The target is a four-helix bundle protein from Flavobacteriaceae. Its site is a helical surface with hydrophobic side chains flanked by charged and polar ones.

Target sequence: MNTVSDVKIESHRRLCIVKDLNELSHWMTMLEWAIKELDHLCIIEKQLVKNASIPNKIHGLRRKIILSTAHFCKYEQELNTELDYGKTEYNISKAKVHEVKRQHYLACLNEHEHFKITLYGMLEKFQRK

The starting design is a 63-residue, three-helix minibinder: MAKKSKASKKRKAKTNKRVARVIKALKELSKRNGKPGKAFVKEVLEALGSEERRALAKKLLKQ

A model of the two together, with the target as the first chain:
């Protein structure tokens, strides 16, 4: 440990990586819940709505979420490696990489939410009477 | 950082649990919509990244 500046840089690096890991953990938890929700929505659609295009949409969303979660597992490993063995300060480049990951997560989650709104709209048609 | 290897092992265990959840989701997909094509399974395994995590995933798929 050579200087006070070196200690502050290392502390900042570790804090930023831990914050990124915590956020990533939340994203993966939300995607796991989205999968479970799709399972329930699949049952509801089959029993009530019976629209031929919906099963294919649910299938596509499941595949997209599974693949996205796998990519996030890889990113988690990269962050863990950087936390344990990284030697460079946390810089704007690392923050931009995390922002790209965040936009990927938000796009995936938003697509799931748009599907739910569409399905809820179909359910309202069966209950207007 | 007196317990680096202990903390690192804990994070590795957490990641392995997430890999298991990905594989569980892949298996549930097979039950509902028929067996996913080999190309998609390969794509998921490649997305997991490391040889160690792919090996774990392949082991779990066989169960």
């Amino acid at each position: 440990m050579n200087t006070v500046s070196d200690v502050k840089i290392e502390s900042h690096r570790r804090l930023c990586i831990v914050k990124d890991l915590n956020e990533l953990s939340h994203w993966m938890t939300m995607l796991e819940w989205a999968i479970k929700e799709l399972d329930h929505l699949c049952i509801i659609e089959k029993q009530l709505v019976k629209n031929a295009s919906i099963p294919n949409k649910i299938h596509g969303l499941r595949r997209k979420i599974i693949l996205s979660t796998a990519h996030f597992c890889k990113y988690e490993q990269e962050l863990n490696t950087e936390l344990d063995y990284g030697k460079t300060e946390y810089n704007i480049s690392k923050a931009k990489v995390h922002e790209v990951k965040r936009q990927h997560y938000l796009a995936c989650l938003n697509e799931h939410e748009h599907f739910k709104i569409t399905l809820y709209g179909m359910l309202e048609k069966f209950q207007r009477k | 950082m007196a317990k680096k290897s202990k903390a690192s092992k804990k994070r590795k265990a957490k990641t392995n649990k997430r890999v298991a959840r990905v594989i569980k989701a892949l298996k549930e997909l097979s039950k509902r919509n028929g067996k996913p094509g080999k190309a998609f399974v390969k794509e998921v395994l490649e997305a997991l990244g490391s040889e160690e995590r792919r090996a774990l995933a392949k082991k779990l798929l066989k169960q």

All structures and effects here come from computation, with outcomes judged by interface scores rather than experiment. Each trial modifies the working design, the best binder so far, and is compared with it. Residues belong to the binder unless marked as the target's.

## Trial 1

Q: What does p.Arg18Gln + p.Phe40Leu do?

A: The variant is far inferior by the score and cannot be placed reliably on the target. Arg18 in helix 1 forms salt bridges with target Glu32 and Glu76, while Phe40 in helix 2 rests against target Arg63 and Ile66. Losing either the charge or the ring could be responsible.

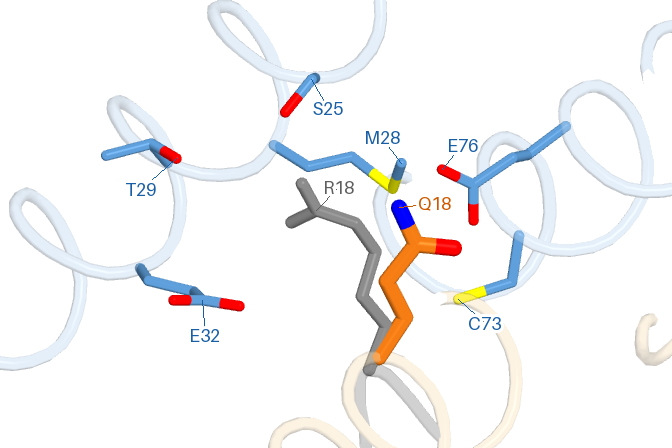
p.Arg18Gln overlaid on the earlier pose near target Glu32 and Glu76, with the old side chain gray, the new orange and target residues blue. Throughout, dashed lines are the polar contacts of just the one model drawn; the text counts only contacts that most of the models share.

## Trial 2

Q: How does p.Arg11Leu + p.Leu48Val fare?

A: By the score, it is far inferior. Leu11 still touches target Asn80 but lacks arginine's hydrogen bond to it and salt bridge to target Asp84. In the loop, the shorter Val48 reaches target Ala70 but no longer Cys73.

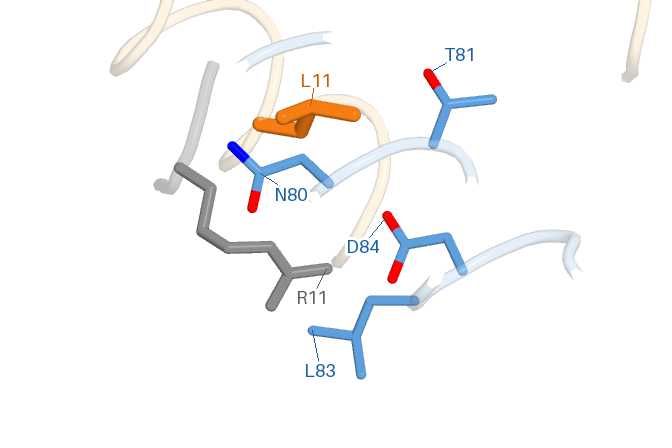
p.Arg11Leu beside target Asn80, Leu83 and Asp84.

## Trial 3

Q: What follows from p.Arg18His + p.Lys24Arg + p.Asn33Glu?

A: The variant is superior by the score and becomes the working design. His18 gives up both salt bridges but still meets target Met28 and hydrogen-bonds to target Glu76. Arg24 pairs with target Glu32, where lysine had no lasting contact. Glu33 keeps the hydrogen bond to target His59 and adds a salt bridge to target Arg62. The new charge pairs plausibly help, though no substitution is tested alone.

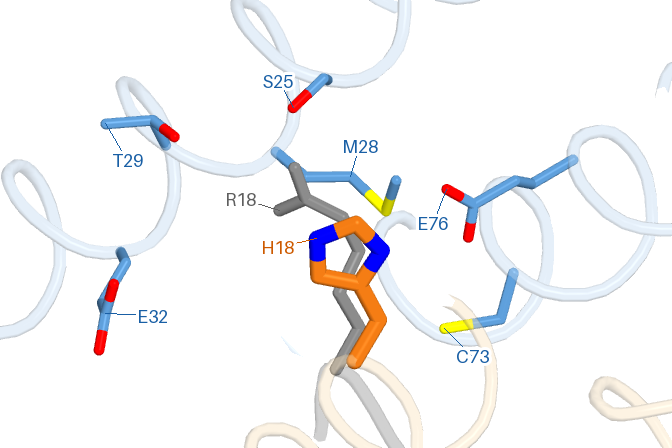
p.Arg18His beside target Met28, Glu32 and Glu76.

## Trial 4

Q: What is the effect of p.Lys3Gly + p.Ala25Leu + p.Arg53Ala?

A: The result is inferior by the score. Leu25 adds target Ile35 to alanine's contact with target Ile66, but Ala53 in helix 3 only grazes target Gln77, and Arg11 loses its hydrogen bond to target Asn80. Position 3 makes no stable contact either way. The losses may outweigh the added packing.

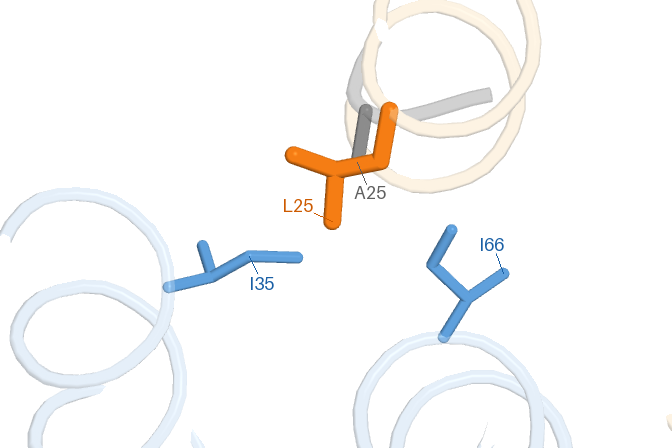
p.Ala25Leu beside target Ile35 and Ile66.

## Trial 5

Q: How does p.Val22Phe + p.Glu33Ile + p.Leu48Val compare?

A: It is far inferior by the score, with no dependable pose. Phenylalanine may crowd the spot where Val22 meets target Thr69 and Ala70, isoleucine cannot supply Glu33's polar bonds, and residue 48 is shortened again.

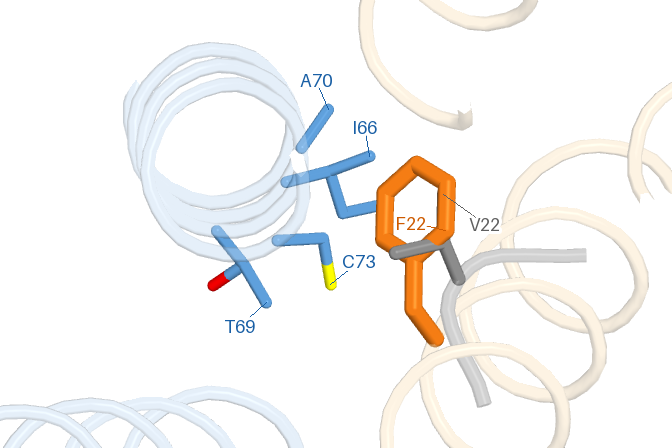
p.Val22Phe beside target Thr69, Ala70 and Cys73.

## Trial 6

Q: What happens with p.Glu33Ala + p.Val44Tyr + p.Leu48Glu?

A: This variant, too, is far inferior by the score, and its placement is uncertain. It removes Glu33's charge, puts a large ring where Val44 meets target Ile66, and brings an acid to the nonpolar contact with target Ala70 and Cys73. Any of these could hurt.

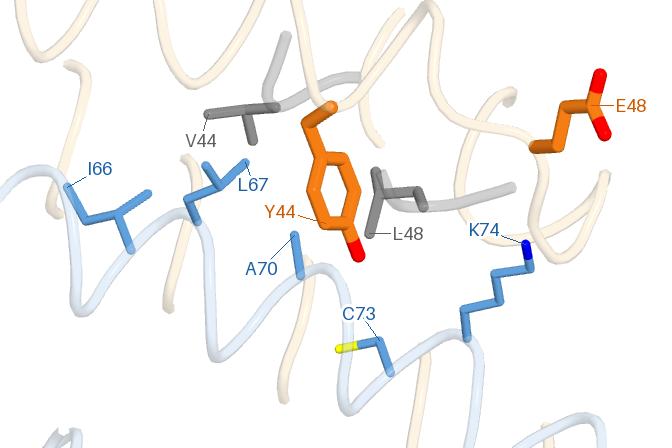
p.Val44Tyr + p.Leu48Glu overlaid on the earlier pose near target Ile66, Leu67, Ala70 and Cys73.

## Trial 7

Q: What does p.Arg32His + p.Val44Ile do?

A: The two designs are about equal by the score, so the working design stays. His32 replaces a salt bridge to target Asp39 with a hydrogen bond, perhaps offset by less repulsion from target Arg62. Ile44 touches target Leu67 as well as Ile66.

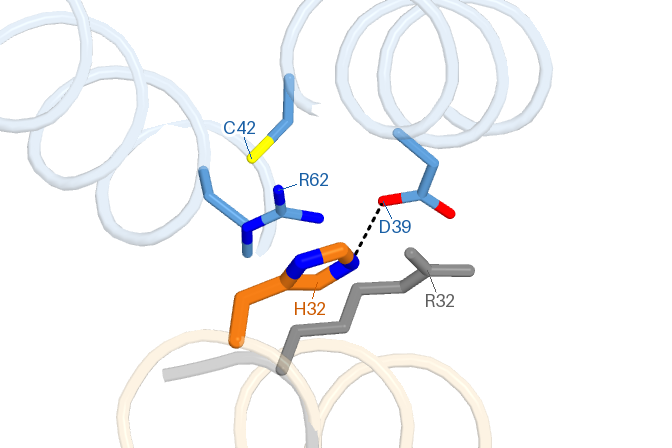
p.Arg32His beside target Asp39 and Arg62.

## Trial 8

Q: How does p.Arg32Lys + p.Glu33His + p.Gly49Tyr fare?

A: It proves far inferior by the score and yields no trustworthy pose. Lys32 preserves the positive charge, but His33 lacks the negative one that paired with target Arg62. Replacing Gly49, which skims target Lys74, may also strain the loop.

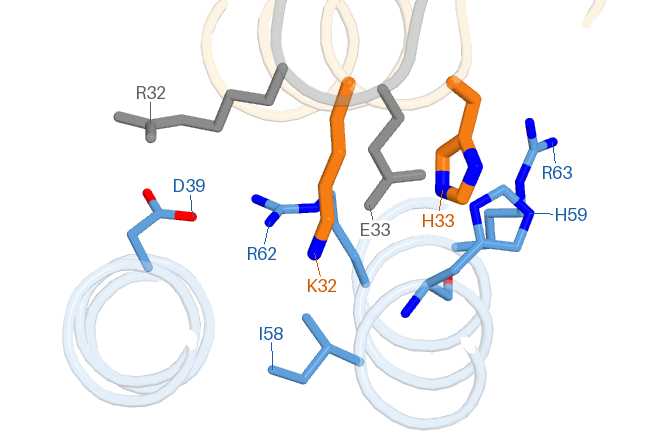
p.Arg32Lys + p.Glu33His overlaid on the earlier pose near target Asp39, His59 and Arg62.

## Trial 9

Q: What follows from p.Val22Phe + p.Glu33Leu + p.Arg53Val?

A: The combination is far inferior by the score. Phe22 gains target Cys73 and Val53 keeps target Gln77, but Leu33 loses the bonds to target His59 and Arg62. The links from His18 to target Glu76 and from Arg24 to target Glu32 also vanish. Extra packing seems a poor trade for these polar bonds.

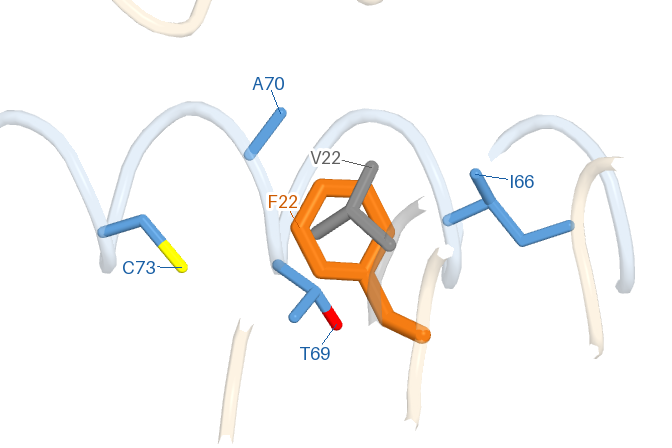
p.Val22Phe beside target Thr69, Ala70 and Cys73.

## Trial 10

Q: What is the effect of p.Glu33Ser + p.Phe40Trp?

A: By the score it is far inferior, although few contacts change. Ser33 still hydrogen-bonds to target His59, and Trp40 still lies against target Arg63 and Ile66. The missing salt bridge to target Arg62 is the visible loss, but the larger ring may also fit poorly.

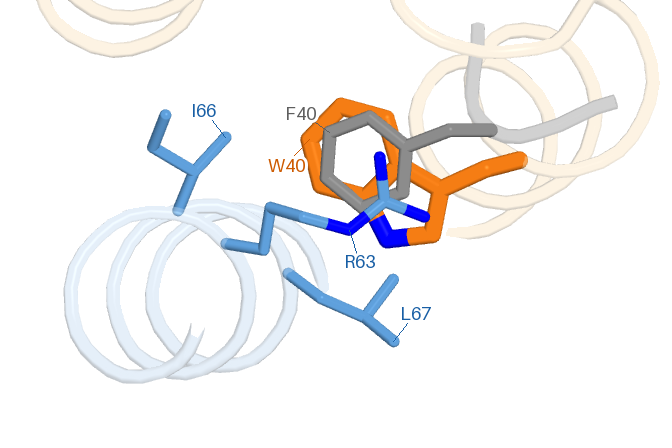
p.Phe40Trp beside target Arg63, Ile66 and Leu67.

## Trial 11

Q: How does p.Lys3Phe + p.Leu48Pro compare?

A: The variant is far inferior by the score. Position 3 remains off the interface, while Pro48 loses leucine's contacts with target Ala70 and Cys73 and may reshape the loop. The salt bridge from Arg24 to target Glu32 also goes.

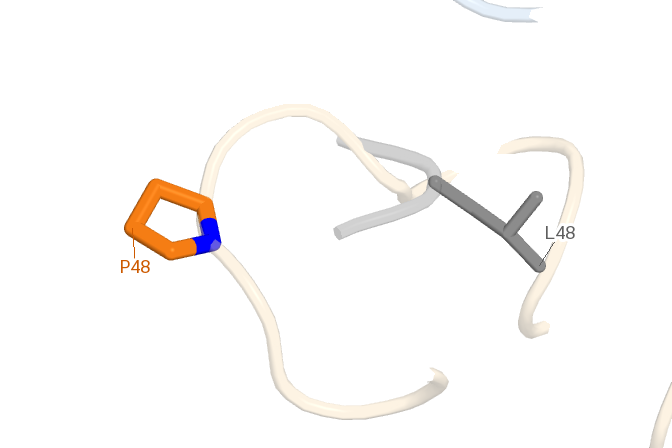
p.Leu48Pro with the old binder overlaid on the new pose and no target residue near enough to draw.

## Trial 12

Q: What happens with p.Glu33Pro + p.Phe40Met + p.Val44Ile?

A: The outcome is far inferior by the score. Pro33 retains only a backbone hydrogen bond to target His59, and Met40 keeps target Arg63 but loses Ile66. Ile44 makes the same contacts as in trial 7, where it was tolerated, so the other two substitutions are the likelier causes.

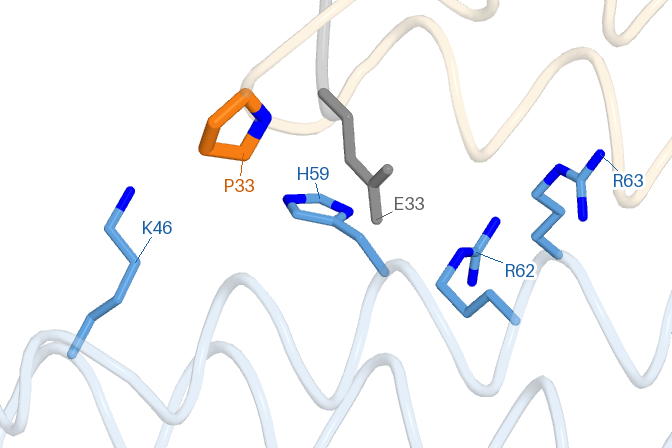
p.Glu33Pro beside target His59, Arg62 and Arg63.

## Trial 13

Q: What does p.Arg21Gln + p.Val44Glu do?

A: It leaves the design far inferior by the score. Gln21 loses its salt bridge to target Glu32, as does Arg24. Glu44 pairs with target Arg63 but leaves Ile66 and sets a charge against target Leu67, probably an unfavorable neighbor.

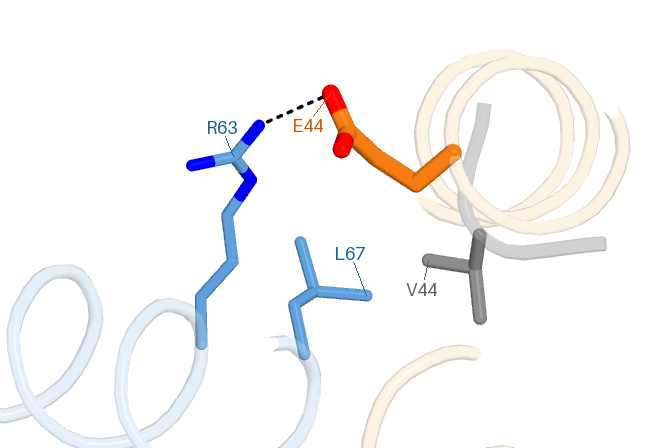
p.Val44Glu near target Arg63 and Leu67, with the old binder overlaid on the new pose.

## Trial 14

Q: How does p.Ala25Glu + p.Glu43Asp + p.Ala47Gly fare?

A: It is roughly level by the score and is not kept. Glu25 reaches target Ile35 as well as Ile66, while the shorter Asp43 and Gly47 only brush target Leu67 and target Ala70 and His71, respectively. Gains and losses may cancel.

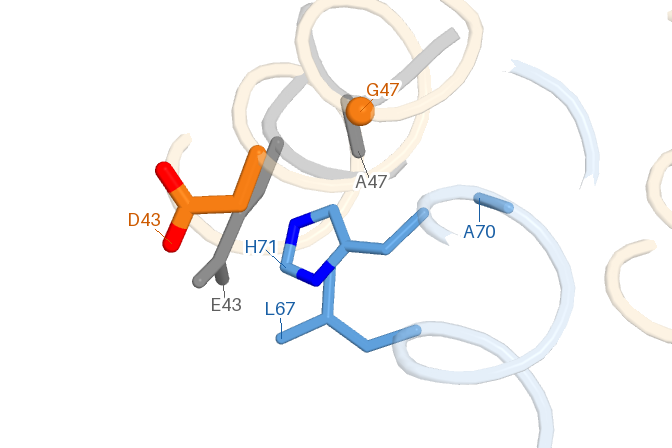
p.Glu43Asp + p.Ala47Gly beside target Leu67, Ala70 and His71.

## Trial 15

Q: What follows from p.Lys3Arg + p.Ala47Val?

A: There is little difference by the score, and the working design stands. Arg3 finds no lasting partner, and Val47 meets target Ala70 and His71 just as alanine does, suggesting some room at this position.

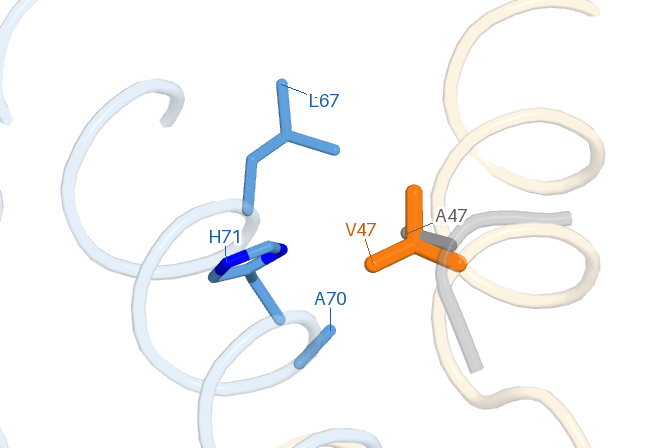
p.Ala47Val beside target Leu67, Ala70 and His71.

## Trial 16

Q: What is the effect of p.Ala25Leu + p.Glu51Asp?

A: This pair is superior by the score and is carried forward. Leu25 spans target Ile35, Ile66 and Thr69, while residue 51 stays clear of the target. The binder shifts: Lys10 pairs with target Asp84, and Arg11 moves from target Asn80 to Gln77. Fuller hydrophobic packing is a plausible cause, but Leu25 also appears in the inferior trial 4, so its value seems to depend on context.

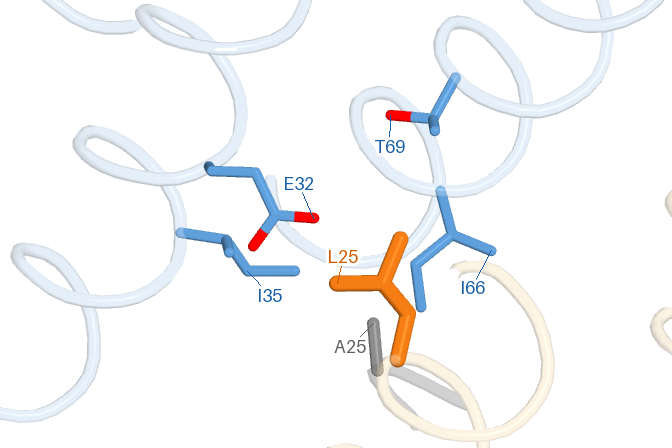
p.Ala25Leu beside target Ile35, Ile66 and Thr69.

## Trial 17

Q: How does p.Lys14Gln + p.Thr15Ile + p.Arg32Gln compare?

A: It is inferior by the score. Gln14 and Gln32 lose salt bridges to target Glu76 and Asp39, respectively, although Gln32 hydrogen-bonds to target Arg62. Ile15 trades a hydrogen bond to target Gln77 for packing. The pose shifts again, separating Lys10 from target Asp84, so the lost charge pairs may explain the drop.

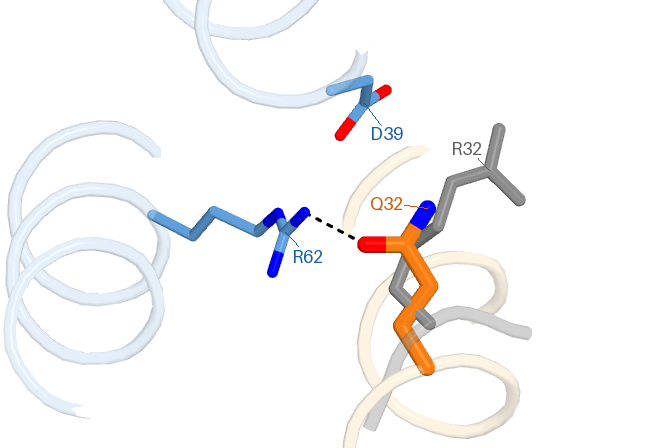
p.Arg32Gln beside target Asp39 and Arg62.

## Trial 18

Q: What happens with p.Lys14Ala + p.His18Arg?

A: By the score, the variant is inferior. The restored Arg18 forms a salt bridge with target Glu76, but Ala14 loses lysine's contacts with target Glu76 and Gln77, and Lys10 parts from target Asp84. Arginine apparently does not make up for these losses.

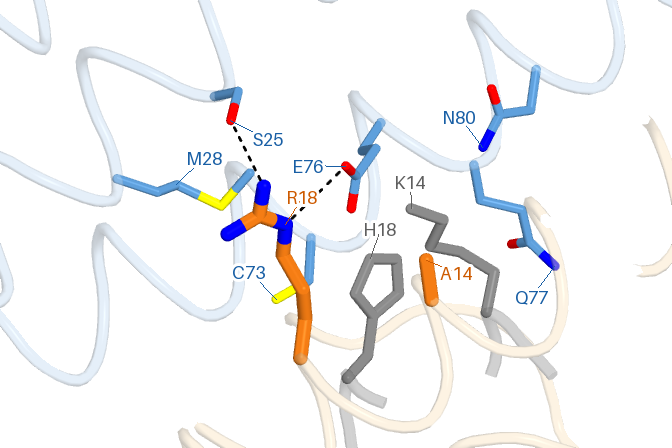
p.Lys14Ala + p.His18Arg beside target Met28, Cys73, Glu76 and Gln77.

## What the target favors

The best design comes from trial 16 and carries p.Arg18His + p.Lys24Arg + p.Ala25Leu + p.Asn33Glu + p.Glu51Asp. It is far superior to the start by the score, with a confidently predicted interface, though real binding is untested.

Final sequence: MAKKSKASKKRKAKTNKHVARVIRLLKELSKREGKPGKAFVKEVLEALGSDERRALAKKLLKQ

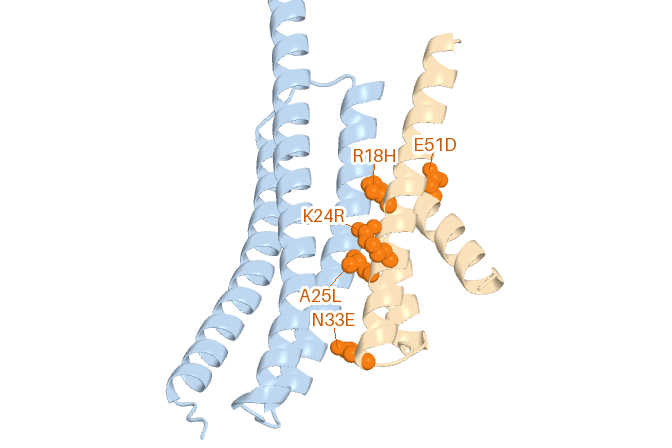
The final complex, with the target pale blue, the binder pale orange and side chains that differ from the start as orange spheres.

The predictions favor a hydrophobic center: Leu25, Leu29, Phe40, Val44 and Leu48 against target Ile35, Ile66, Leu67 and Ala70. Around it they favor complementary charges: Lys10 for target Asp84, Lys14 for target Glu76, Arg21 and Arg24 for target Glu32, and Glu33 for target Arg62 and His59. His18 supplies a hydrogen bond to target Glu76, and arginine or histidine at 32 serves target Asp39. Isoleucine at 44 and valine at 47 appear tolerable.

The predictions argue against replacing Glu33, Phe40 or Leu48, putting a ring at 22, placing a charge or ring at 44, and removing the positive charges at 11, 14 or 21. Because every trial combines substitutions, these preferences are inferred from patterns rather than isolated effects.